# Fitting an antibody to the RQC P-site tRNA stabilizing factor

The binder covers a surface made mostly of β-strands, with adjoining loops and a short helical stretch, on the RQC P-site tRNA stabilizing factor from Bacillota. This surface mixes charged side chains with small polar and hydrophobic ones.

Target sequence: MRVDKFLKVSRLIKRRTLAKEICDSGRVEVNGRVAKAGTEVNVGDTLVIRFGQRILTVRIDQIVEQIRKENVLELYTVLQDEKRRSSREDSDEEDEDDLDD

Starting antibody Fv: VH: EVQLVESGGALVQPGRSLRLSCAASGFTFSDIAMHWVRQAPGKGLEWVSGISPSGLGTGYADSVKGRFTISRDNAKNSLYLQVNSLRAEDTALYYCVKDHPDPKNSRGIFGRLDYWGQGTLVTVSS VL: DIVMTQFPLSLPVTPGEPASISCRSSQSLRVSNGINFLDWYLQKPGQSPQLLIYLASNRASGVPDRFSGSGSGTDFTLKISRVEAEDVGVYYCMQSLRLPTFGQGTRLEIK

Here is the predicted structure of the unmutated complex.
Amino acid sequence: MRVDKFLKVSRLIKRRTLAKEICDSGRVEVNGRVAKAGTEVNVGDTLVIRFGQRILTVRIDQIVEQIRKENVLELYTVLQDEKRRSSREDSDEEDEDDLDD
Amino acid sequence: EVQLVESGGALVQPGRSLRLSCAASGFTFSDIAMHWVRQAPGKGLEWVSGISPSGLGTGYADSVKGRFTISRDNAKNSLYLQVNSLRAEDTALYYCVKDHPDPKNSRGIFGRLDYWGQGTLVTVSS
Amino acid sequence: DIVMTQFPLSLPVTPGEPASISCRSSQSLRVSNGINFLDWYLQKPGQSPQLLIYLASNRASGVPDRFSGSGSGTDFTLKISRVEAEDVGVYYCMQSLRLPTFGQGTRLEIK
Repeated sequence: MRVDKFLKVSRLIKRRTLAKEICDSGRVEVNGRVAKAGTEVNVGDTLVIRFGQRILTVRIDQIVEQIRKENVLELYTVLQDEKRRSSREDSDEEDEDDLDD
Repeated sequence: EVQLVESGGALVQPGRSLRLSCAASGFTFSDIAMHWVRQAPGKGLEWVSGISPSGLGTGYADSVKGRFTISRDNAKNSLYLQVNSLRAEDTALYYCVKDHPDPKNSRGIFGRLDYWGQGTLVTVSS
Repeated sequence: DIVMTQFPLSLPVTPGEPASISCRSSQSLRVSNGINFLDWYLQKPGQSPQLLIYLASNRASGVPDRFSGSGSGTDFTLKISRVEAEDVGVYYCMQSLRLPTFGQGTRLEIK
């Protein structure tokens, strides 16, 4: 599965176009290597995702084409979630696109 | 005290199947990812499979993919490995292994193998 | 698959002396936030493996401080500052950046 699609299906990033933009800006790594939107991912891969002040490290536990919103946390394990104190504006505006977890 | 007790290993012919079991105690089994790791006689360690706390996330080594199925029963604190189409190279001691608990989000496979059982021996021989 | 290669495969040591075991991965285990997904395990004679070091340099609970891990990227080292008789066994490195793979093992023996 493409990494941009996984980010959308898992709701780590709400919109596919935003997922592509985040990949194209070099903010997504797959197994320690900077990914492009079309980079293929598999079960067991480790992603590092940079959301402004937040750095999220996850392991992929499942690859599925569709999933219910309440079940998206079955798709990955959070290995590290480094958050700096964020301004309310940055966090709130990104919640609809970045924090669908 | 964490305890992991494997069973179901046997001497079998190639092409046969076995079901390995692991009884867990001393921790909240349903919160913890689990693994199988094997060791062929006189050889090194090989990770075989892992399963998330809910049982929905699974991973397999390429050497066993499509032949082995990991599962768990959280009501019985039990981990299983269905081993099908056995080959001579599957001869090994099979360890039941506990993953590390995630202190913030206890979901999925963390990948740190912090406690190992004693193993159950599978021998595949003509 | 990420191939893990250990050096040496056999390590005879004199008690009280230091020991060093190397592990090399076929690709970097370091992610951009600084984490190295490399663990060390010890299998003592007749026993199951036990976790020794996780994420390159962190000692597991109950592991003596004479054990230390270091390294980054593709090259990692386990050191024992003063070998004791109880340290005999086979040492394995393992990557967990993706589906786990082990090194072939280093047998530490008292000579």

Every structure and every effect on binding here comes from a computer prediction, not from measurement. Binder residues are marked HC (heavy chain) or LC (light chain), and numbering is sequential along each chain rather than by an antibody convention. Each mutant is made from the running best and compared with it. The starting design is the first running best, and mutations are carried forward only where stated.

## Mutant 1

Problem: HC T58, in CDR-H2, only grazes target V43 and D61. What does HC T58M do?

Solution: Predicted binding is reduced. Methionine grazes the same two residues, so the contacts do not explain the loss.

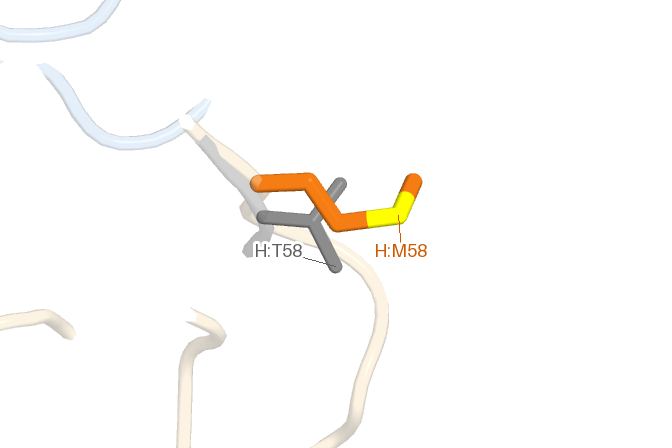
HC T58M, with no target residue near enough to draw; close-ups show old side chains in gray, new ones in orange and target residues in blue. Here and below, any dashes link polar atoms that lie close in one sampled model; some don't hold up in repeat predictions, and the text doesn't count them.

## Mutant 2

Problem: HC G108, in CDR-H3, lightly touches target D61 and T77. LC S32, in CDR-L1, hydrogen-bonds to target E29 and R50. How does HC G108L with LC S32E fare?

Solution: It is predicted to bind far more weakly, and no reliable pose emerges. Glutamate may repel target E29, and leucine may restrict a loop that glycine leaves flexible. Either could be responsible.

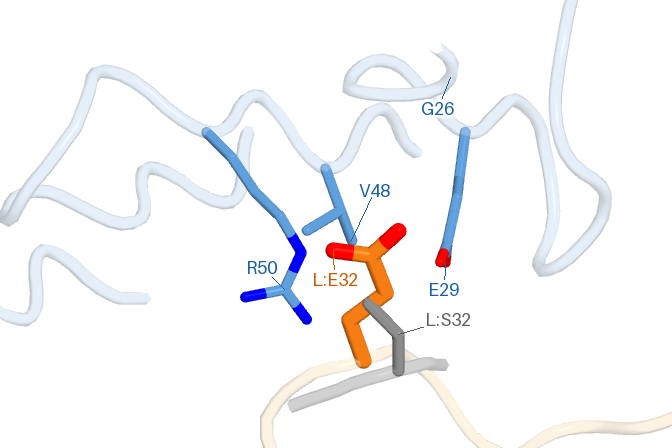
LC S32E with target G26, E29, V48 and R50.

## Mutant 3

Problem: LC S28, in CDR-L1, has no lasting target contact, while LC R98, in CDR-L3, rests against target N31. What follows from LC S28Q and LC R98N?

Solution: The calculation strongly disfavors the pair and cannot place the binder with confidence. Shortening the residue that touches the target is the likelier cause, though it is not tested alone.

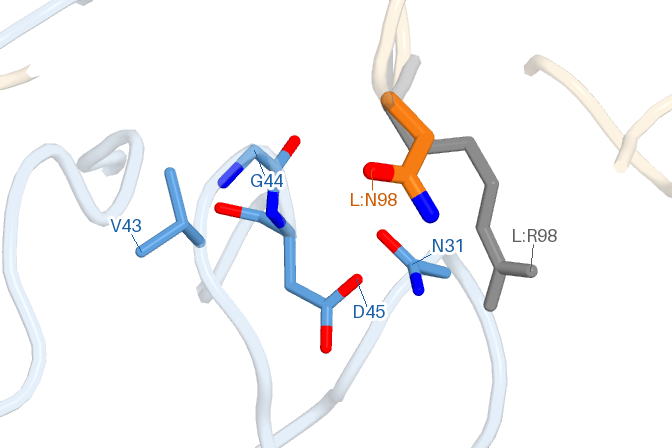
LC R98N with target N31, V43, G44 and D45.

## Mutant 4

Problem: In CDR-L1, LC R30 brushes target G32, and LC S32 bonds to target E29 and R50. What happens with two aromatic mutations, LC R30F and LC S32Y?

Solution: Predicted binding is reduced, and the pose is uncertain. A ring may be unable to reproduce serine's short-range bonds to target E29, but losing the arginine could also matter.

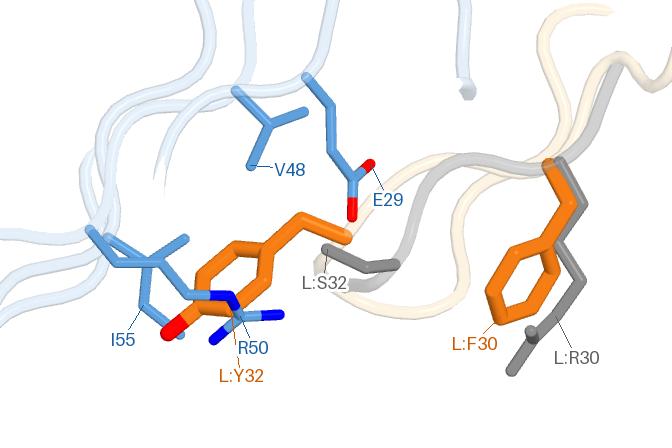
LC S32Y and LC R30F with target E29, V48, R50 and I55.

## Mutant 5

Problem: HC S52, in CDR-H2, just reaches target E74, and LC Q27, in CDR-L1, just reaches target N31. What is the effect of HC S52N with LC Q27D?

Solution: Predicted binding is improved, and both mutations enter the running best. HC N52 hydrogen-bonds to target E74, while LC D27 grazes target R33. The amide's bond to the carboxylate is a plausible reason, although the two effects cannot be separated.

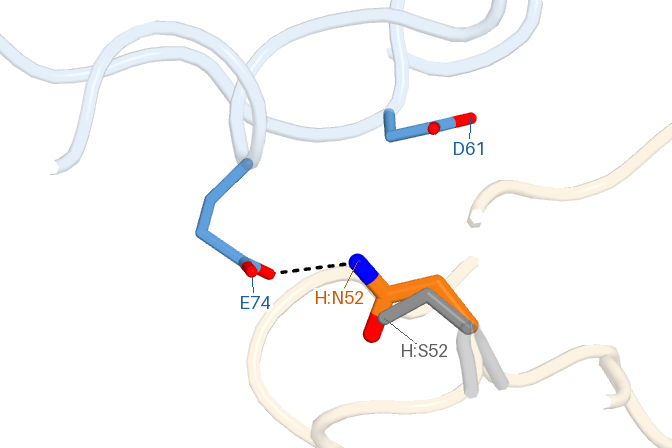
HC S52N with target D61 and E74.

## Mutant 6

Problem: LC S32 bonds to target E29. In CDR-L3, LC L97 lies against target N31 and T46, with a backbone bond to T46, and LC R98 contacts target N31 and now forms a salt bridge with target D45. How do LC S32N, L97S and R98N fare together?

Solution: This mutant is strongly disfavored by the calculation and has no dependable pose. It gives up a hydrophobic side chain and a positive charge while altering a hydrogen-bond donor, so several losses may add up.

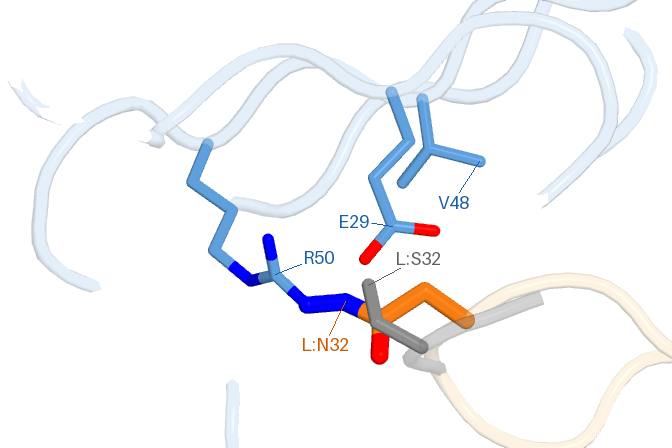
LC S32N with target E29, V48 and R50.

## Mutant 7

Problem: HC N52 hydrogen-bonds to target E74. What does HC N52R do?

Solution: The mutant is predicted to bind far more tightly and becomes the running best. Arginine forms salt bridges with target D61 and E74, and hydrogen-bonds to target T77 and the backbone of target L73, E74 and Y76. Its reach, positive charge and multiple donors seem well matched to this oxygen-rich site.

The pose also shifts. HC L56 gains a backbone bond to target Q62, LC V31 moves from target V48 to Q80, and LC S32 trades its backbone bond with target E29 for a bond to target E82.

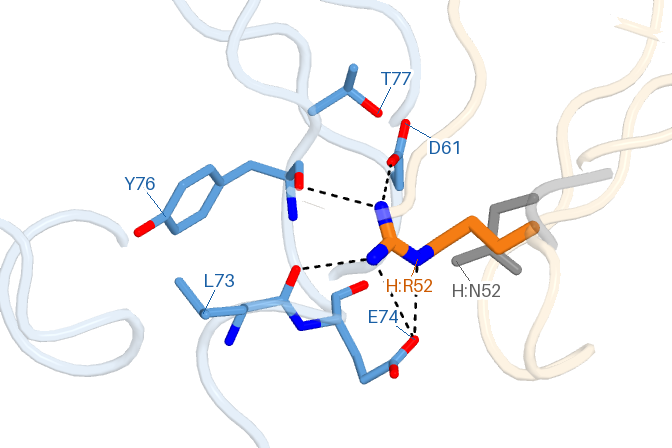
HC N52R with target D61, L73, E74, Y76 and T77.

## Mutant 8

Problem: HC P103, in CDR-H3, has no steady target contact. LC R98 now packs against and hydrogen-bonds to target N31, and its backbone bonds to target R59. What comes of HC P103V with LC R98K?

Solution: Predicted binding is greatly reduced. HC V103 grazes target V78, and LC K98 lies against target G44 without arginine's bonds. HC R52 also loses some contacts. Lysine's poorer hydrogen bonding may contribute, as may a loop loosened by removing proline.

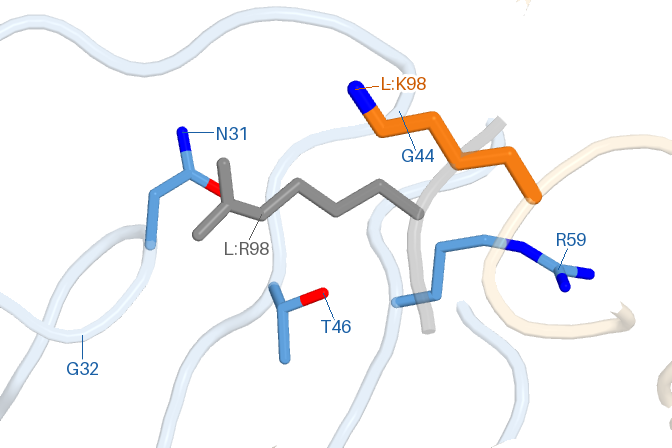
LC R98K with target N31, G32, G44, T46 and R59.

## Mutant 9

Problem: HC I109, in CDR-H3, sits against target D61 and makes backbone bonds to target R59 and T77. How does HC I109Y compare?

Solution: The calculation disfavors it by a wide margin. Tyrosine keeps the contacts with target D61 and R59 but loses the bond to T77, and LC L97 and R98 lose their backbone bonds to target R59. The larger ring probably nudges neighboring backbones out of line.

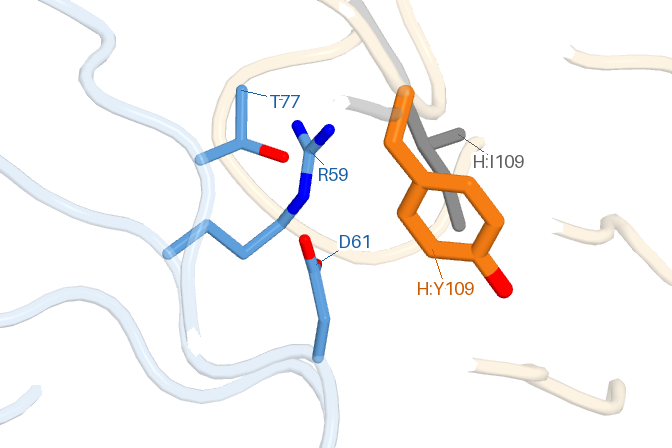
HC I109Y with target R59, D61 and T77.

## Mutant 10

Problem: HC R52 bridges target D61 and E74 and bonds to nearby backbone. LC L97 packs against target T46 and makes backbone bonds to target T46 and R59. What do HC R52L and LC L97I do?

Solution: Far weaker binding is predicted, with no trustworthy pose. Leucine can make none of arginine's polar side-chain interactions, which is probably enough to explain the result. The effect of isoleucine remains unknown.

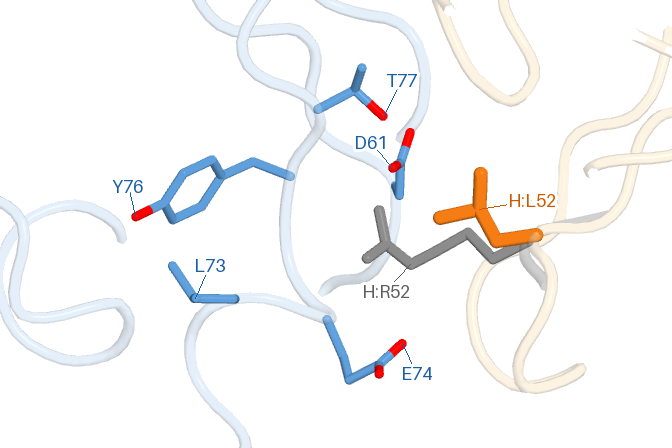
HC R52L with target D61, L73, E74, Y76 and T77.

## Mutant 11

Problem: LC R98 hydrogen-bonds to target N31 and, through its backbone, to target R59. What does LC R98K do alone?

Solution: Predicted binding is sharply reduced. Lysine packs against target N31, but the hydrogen bonds are gone. In this setting, arginine's guanidinium group appears to supply something that charge alone does not.

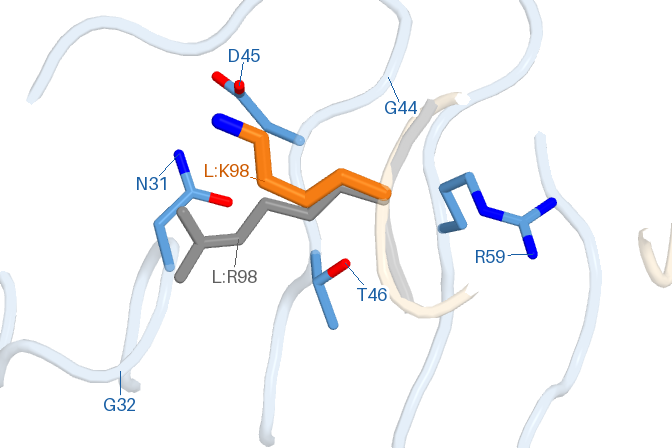
LC R98K with target N31, G32, G44, D45, T46 and R59.

## Mutant 12

Problem: In CDR-H3, HC F110 rests on target T77, and HC G111 has no lasting contact. LC R98 bonds to target N31 and R59. What results from HC F110K, HC G111F and LC R98K?

Solution: The calculation favors this mutant, and all three mutations pass into the running best. HC F111 packs against target R59, HC K110 grazes target R59, T77 and L79, and LC K98 again only packs on target N31. In a shifted pose, HC S106 meets target V78, HC I109 leans on target R59, and LC V31 returns to target V48.

Since LC R98K alone is disfavored, the HC pair evidently outweighs or removes its cost. An aromatic ring against arginine is a plausible source of the gain, but neither HC mutation is isolated.

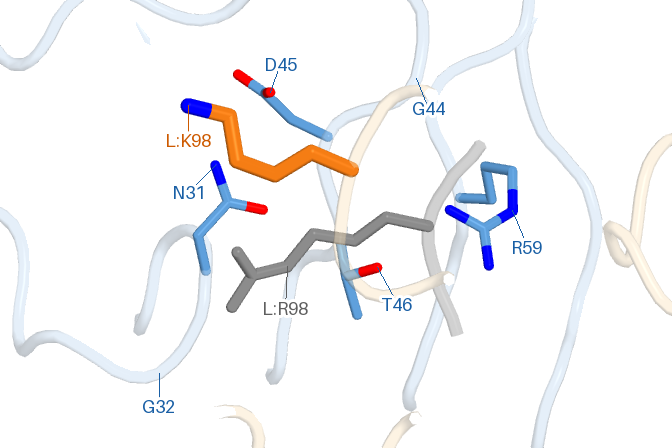
LC R98K with target N31, G32, G44, D45, T46 and R59.

## Mutant 13

Problem: HC G59, in CDR-H2, brushes target V43, and HC G108 brushes target D61 and T77. How do HC G59Y and HC G108T fare?

Solution: Predicted binding is much reduced. HC Y59 packs against target D61 and HC T108 against target T77, but the pose moves. HC S106 loses target V78, and HC I109 no longer packs on target R59. The added bulk may displace better contacts than it creates.

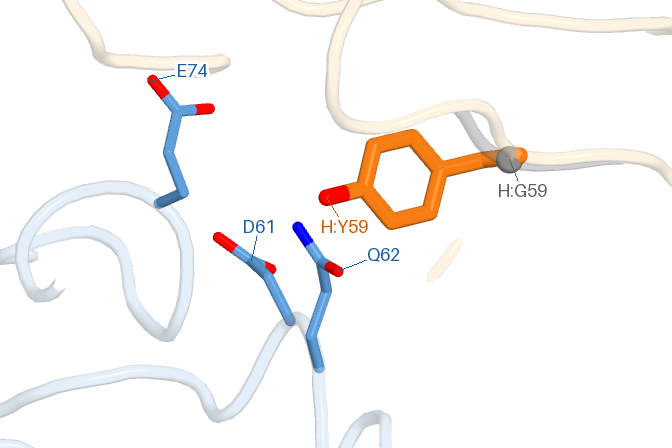
HC G59Y with target D61, Q62 and E74.

## Mutant 14

Problem: LC L97 nestles against target N31 and T46, with a backbone bond to T46. What is the effect of LC L97Y?

Solution: The mutant is predicted to bind much more weakly, and its placement is uncertain. The site seems to suit leucine's particular shape, which a long, rigid ring cannot copy.

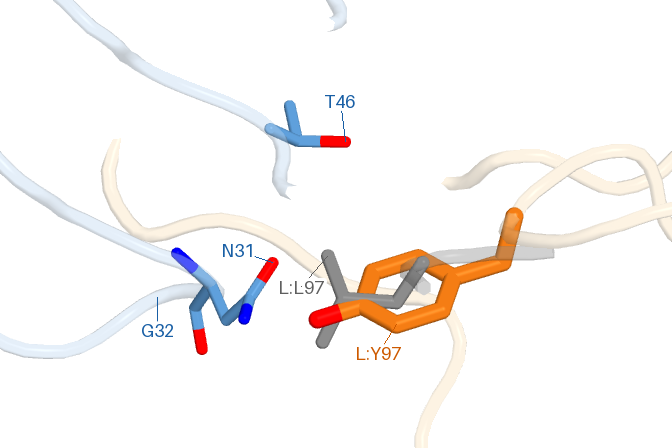
LC L97Y with target N31, G32 and T46.

## Mutant 15

Problem: In CDR-H3, HC S106 bonds to the backbone of target V78, HC I109 packs against target R59 and D61, and HC F111 lies on target R59. What follows from HC S106E, I109A and F111V?

Solution: The calculation strongly disfavors the set and finds no reliable pose. Two side chains on target R59 shrink while a charge replaces a small hydroxyl. Each could hurt, and their shares are unknown.

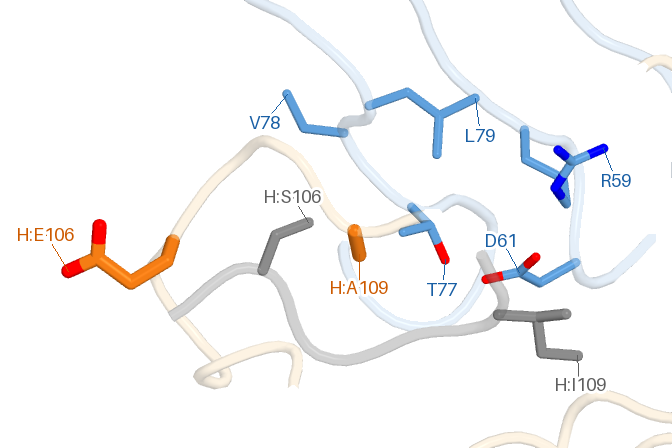
HC I109A and HC S106E with target R59, D61, T77, V78 and L79.

## Mutant 16

Problem: LC V31, in CDR-L1, packs against target V48. What does LC V31R do?

Solution: Predicted binding is greatly reduced, with no settled pose. A long, charged side chain is probably a poor substitute in this compact hydrophobic contact.

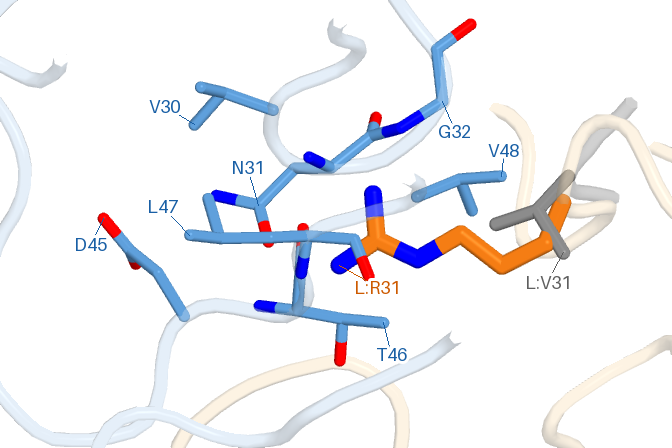
LC V31R with target V30, N31, G32, D45, T46, L47 and V48.

## Mutant 17

Problem: HC K110 lightly touches target R59, T77 and L79. How does HC K110L compare?

Solution: Predicted binding is essentially unchanged, so the running best keeps lysine. Leucine grazes the same residues, suggesting that the charge matters little at this loosely engaged position.

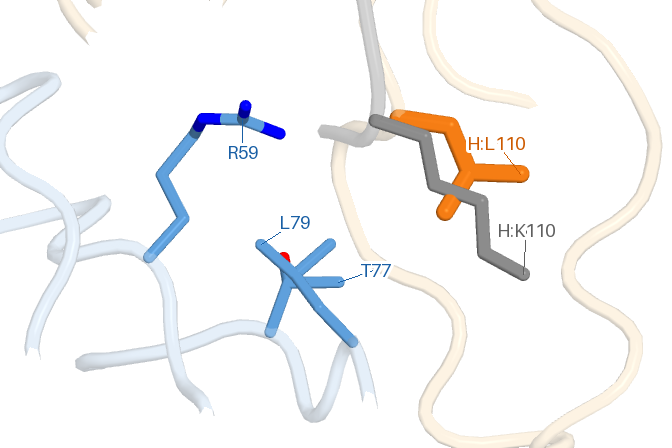
HC K110L with target R59, T77 and L79.

## Mutant 18

Problem: HC R52 bridges target D61 and E74, LC S32 bonds to target E29 and R50, and LC N33 bonds to target T57 and E82. What comes of HC R52F, LC S32Y and LC N33G?

Solution: Much weaker binding is predicted. In a shifted pose, HC F52 packs against target D61, Q62 and E74 without salt bridges. LC Y32 packs against target V48 and R50 and bonds to R50, but loses E29. LC G33 only grazes target Q80. The new packing apparently cannot repay so many lost polar interactions.

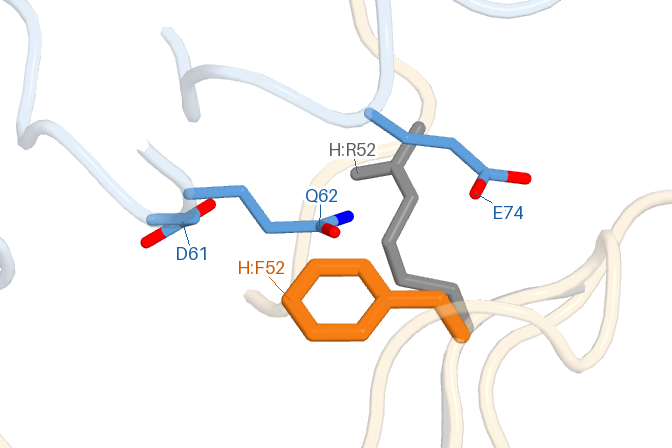
HC R52F with target D61, Q62 and E74.

## What this target wants from a binder

The overall best is mutant 12, which differs from the start by HC S52R, F110K and G111F and LC Q27D and R98K. Its predicted binding is greatly improved over the start, and its modelled interface is confident.

Final sequence: VH: EVQLVESGGALVQPGRSLRLSCAASGFTFSDIAMHWVRQAPGKGLEWVSGIRPSGLGTGYADSVKGRFTISRDNAKNSLYLQVNSLRAEDTALYYCVKDHPDPKNSRGIKFRLDYWGQGTLVTVSS VL: DIVMTQFPLSLPVTPGEPASISCRSSDSLRVSNGINFLDWYLQKPGQSPQLLIYLASNRASGVPDRFSGSGSGTDFTLKISRVEAEDVGVYYCMQSLKLPTFGQGTRLEIK

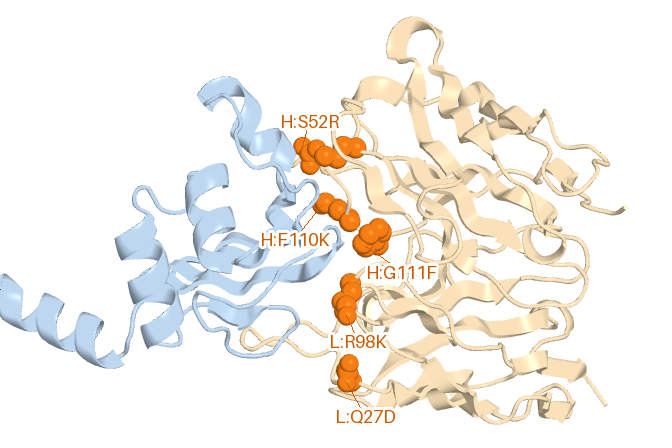
The final complex, with the target in pale blue, the binder in pale orange and side chains that differ from the start as orange spheres.

The predictions most clearly favor arginine at HC 52, where it can pair with target D61 and E74 and bond to the surrounding backbone. They also favor compact aliphatic side chains: isoleucine at HC 109 by target R59 and D61, valine at LC 31 on target V48, and leucine at LC 97 by target N31 and T46.

Evidence from combined mutations, which is less certain, supports phenylalanine at HC 111 against target R59, small polar residues at HC 106, LC 32 and LC 33, and glycine at HC 59 and 108. HC 110 accepts lysine or leucine. LC 98 prefers arginine to lysine before the HC 110 and 111 mutations, though the best design carries lysine alongside them.

The calculations argue against hydrophobic replacements for HC R52, tyrosine at HC 109 or LC 97, arginine at LC 31, methionine at HC 58, and added bulk that gains packing at the expense of existing hydrogen bonds.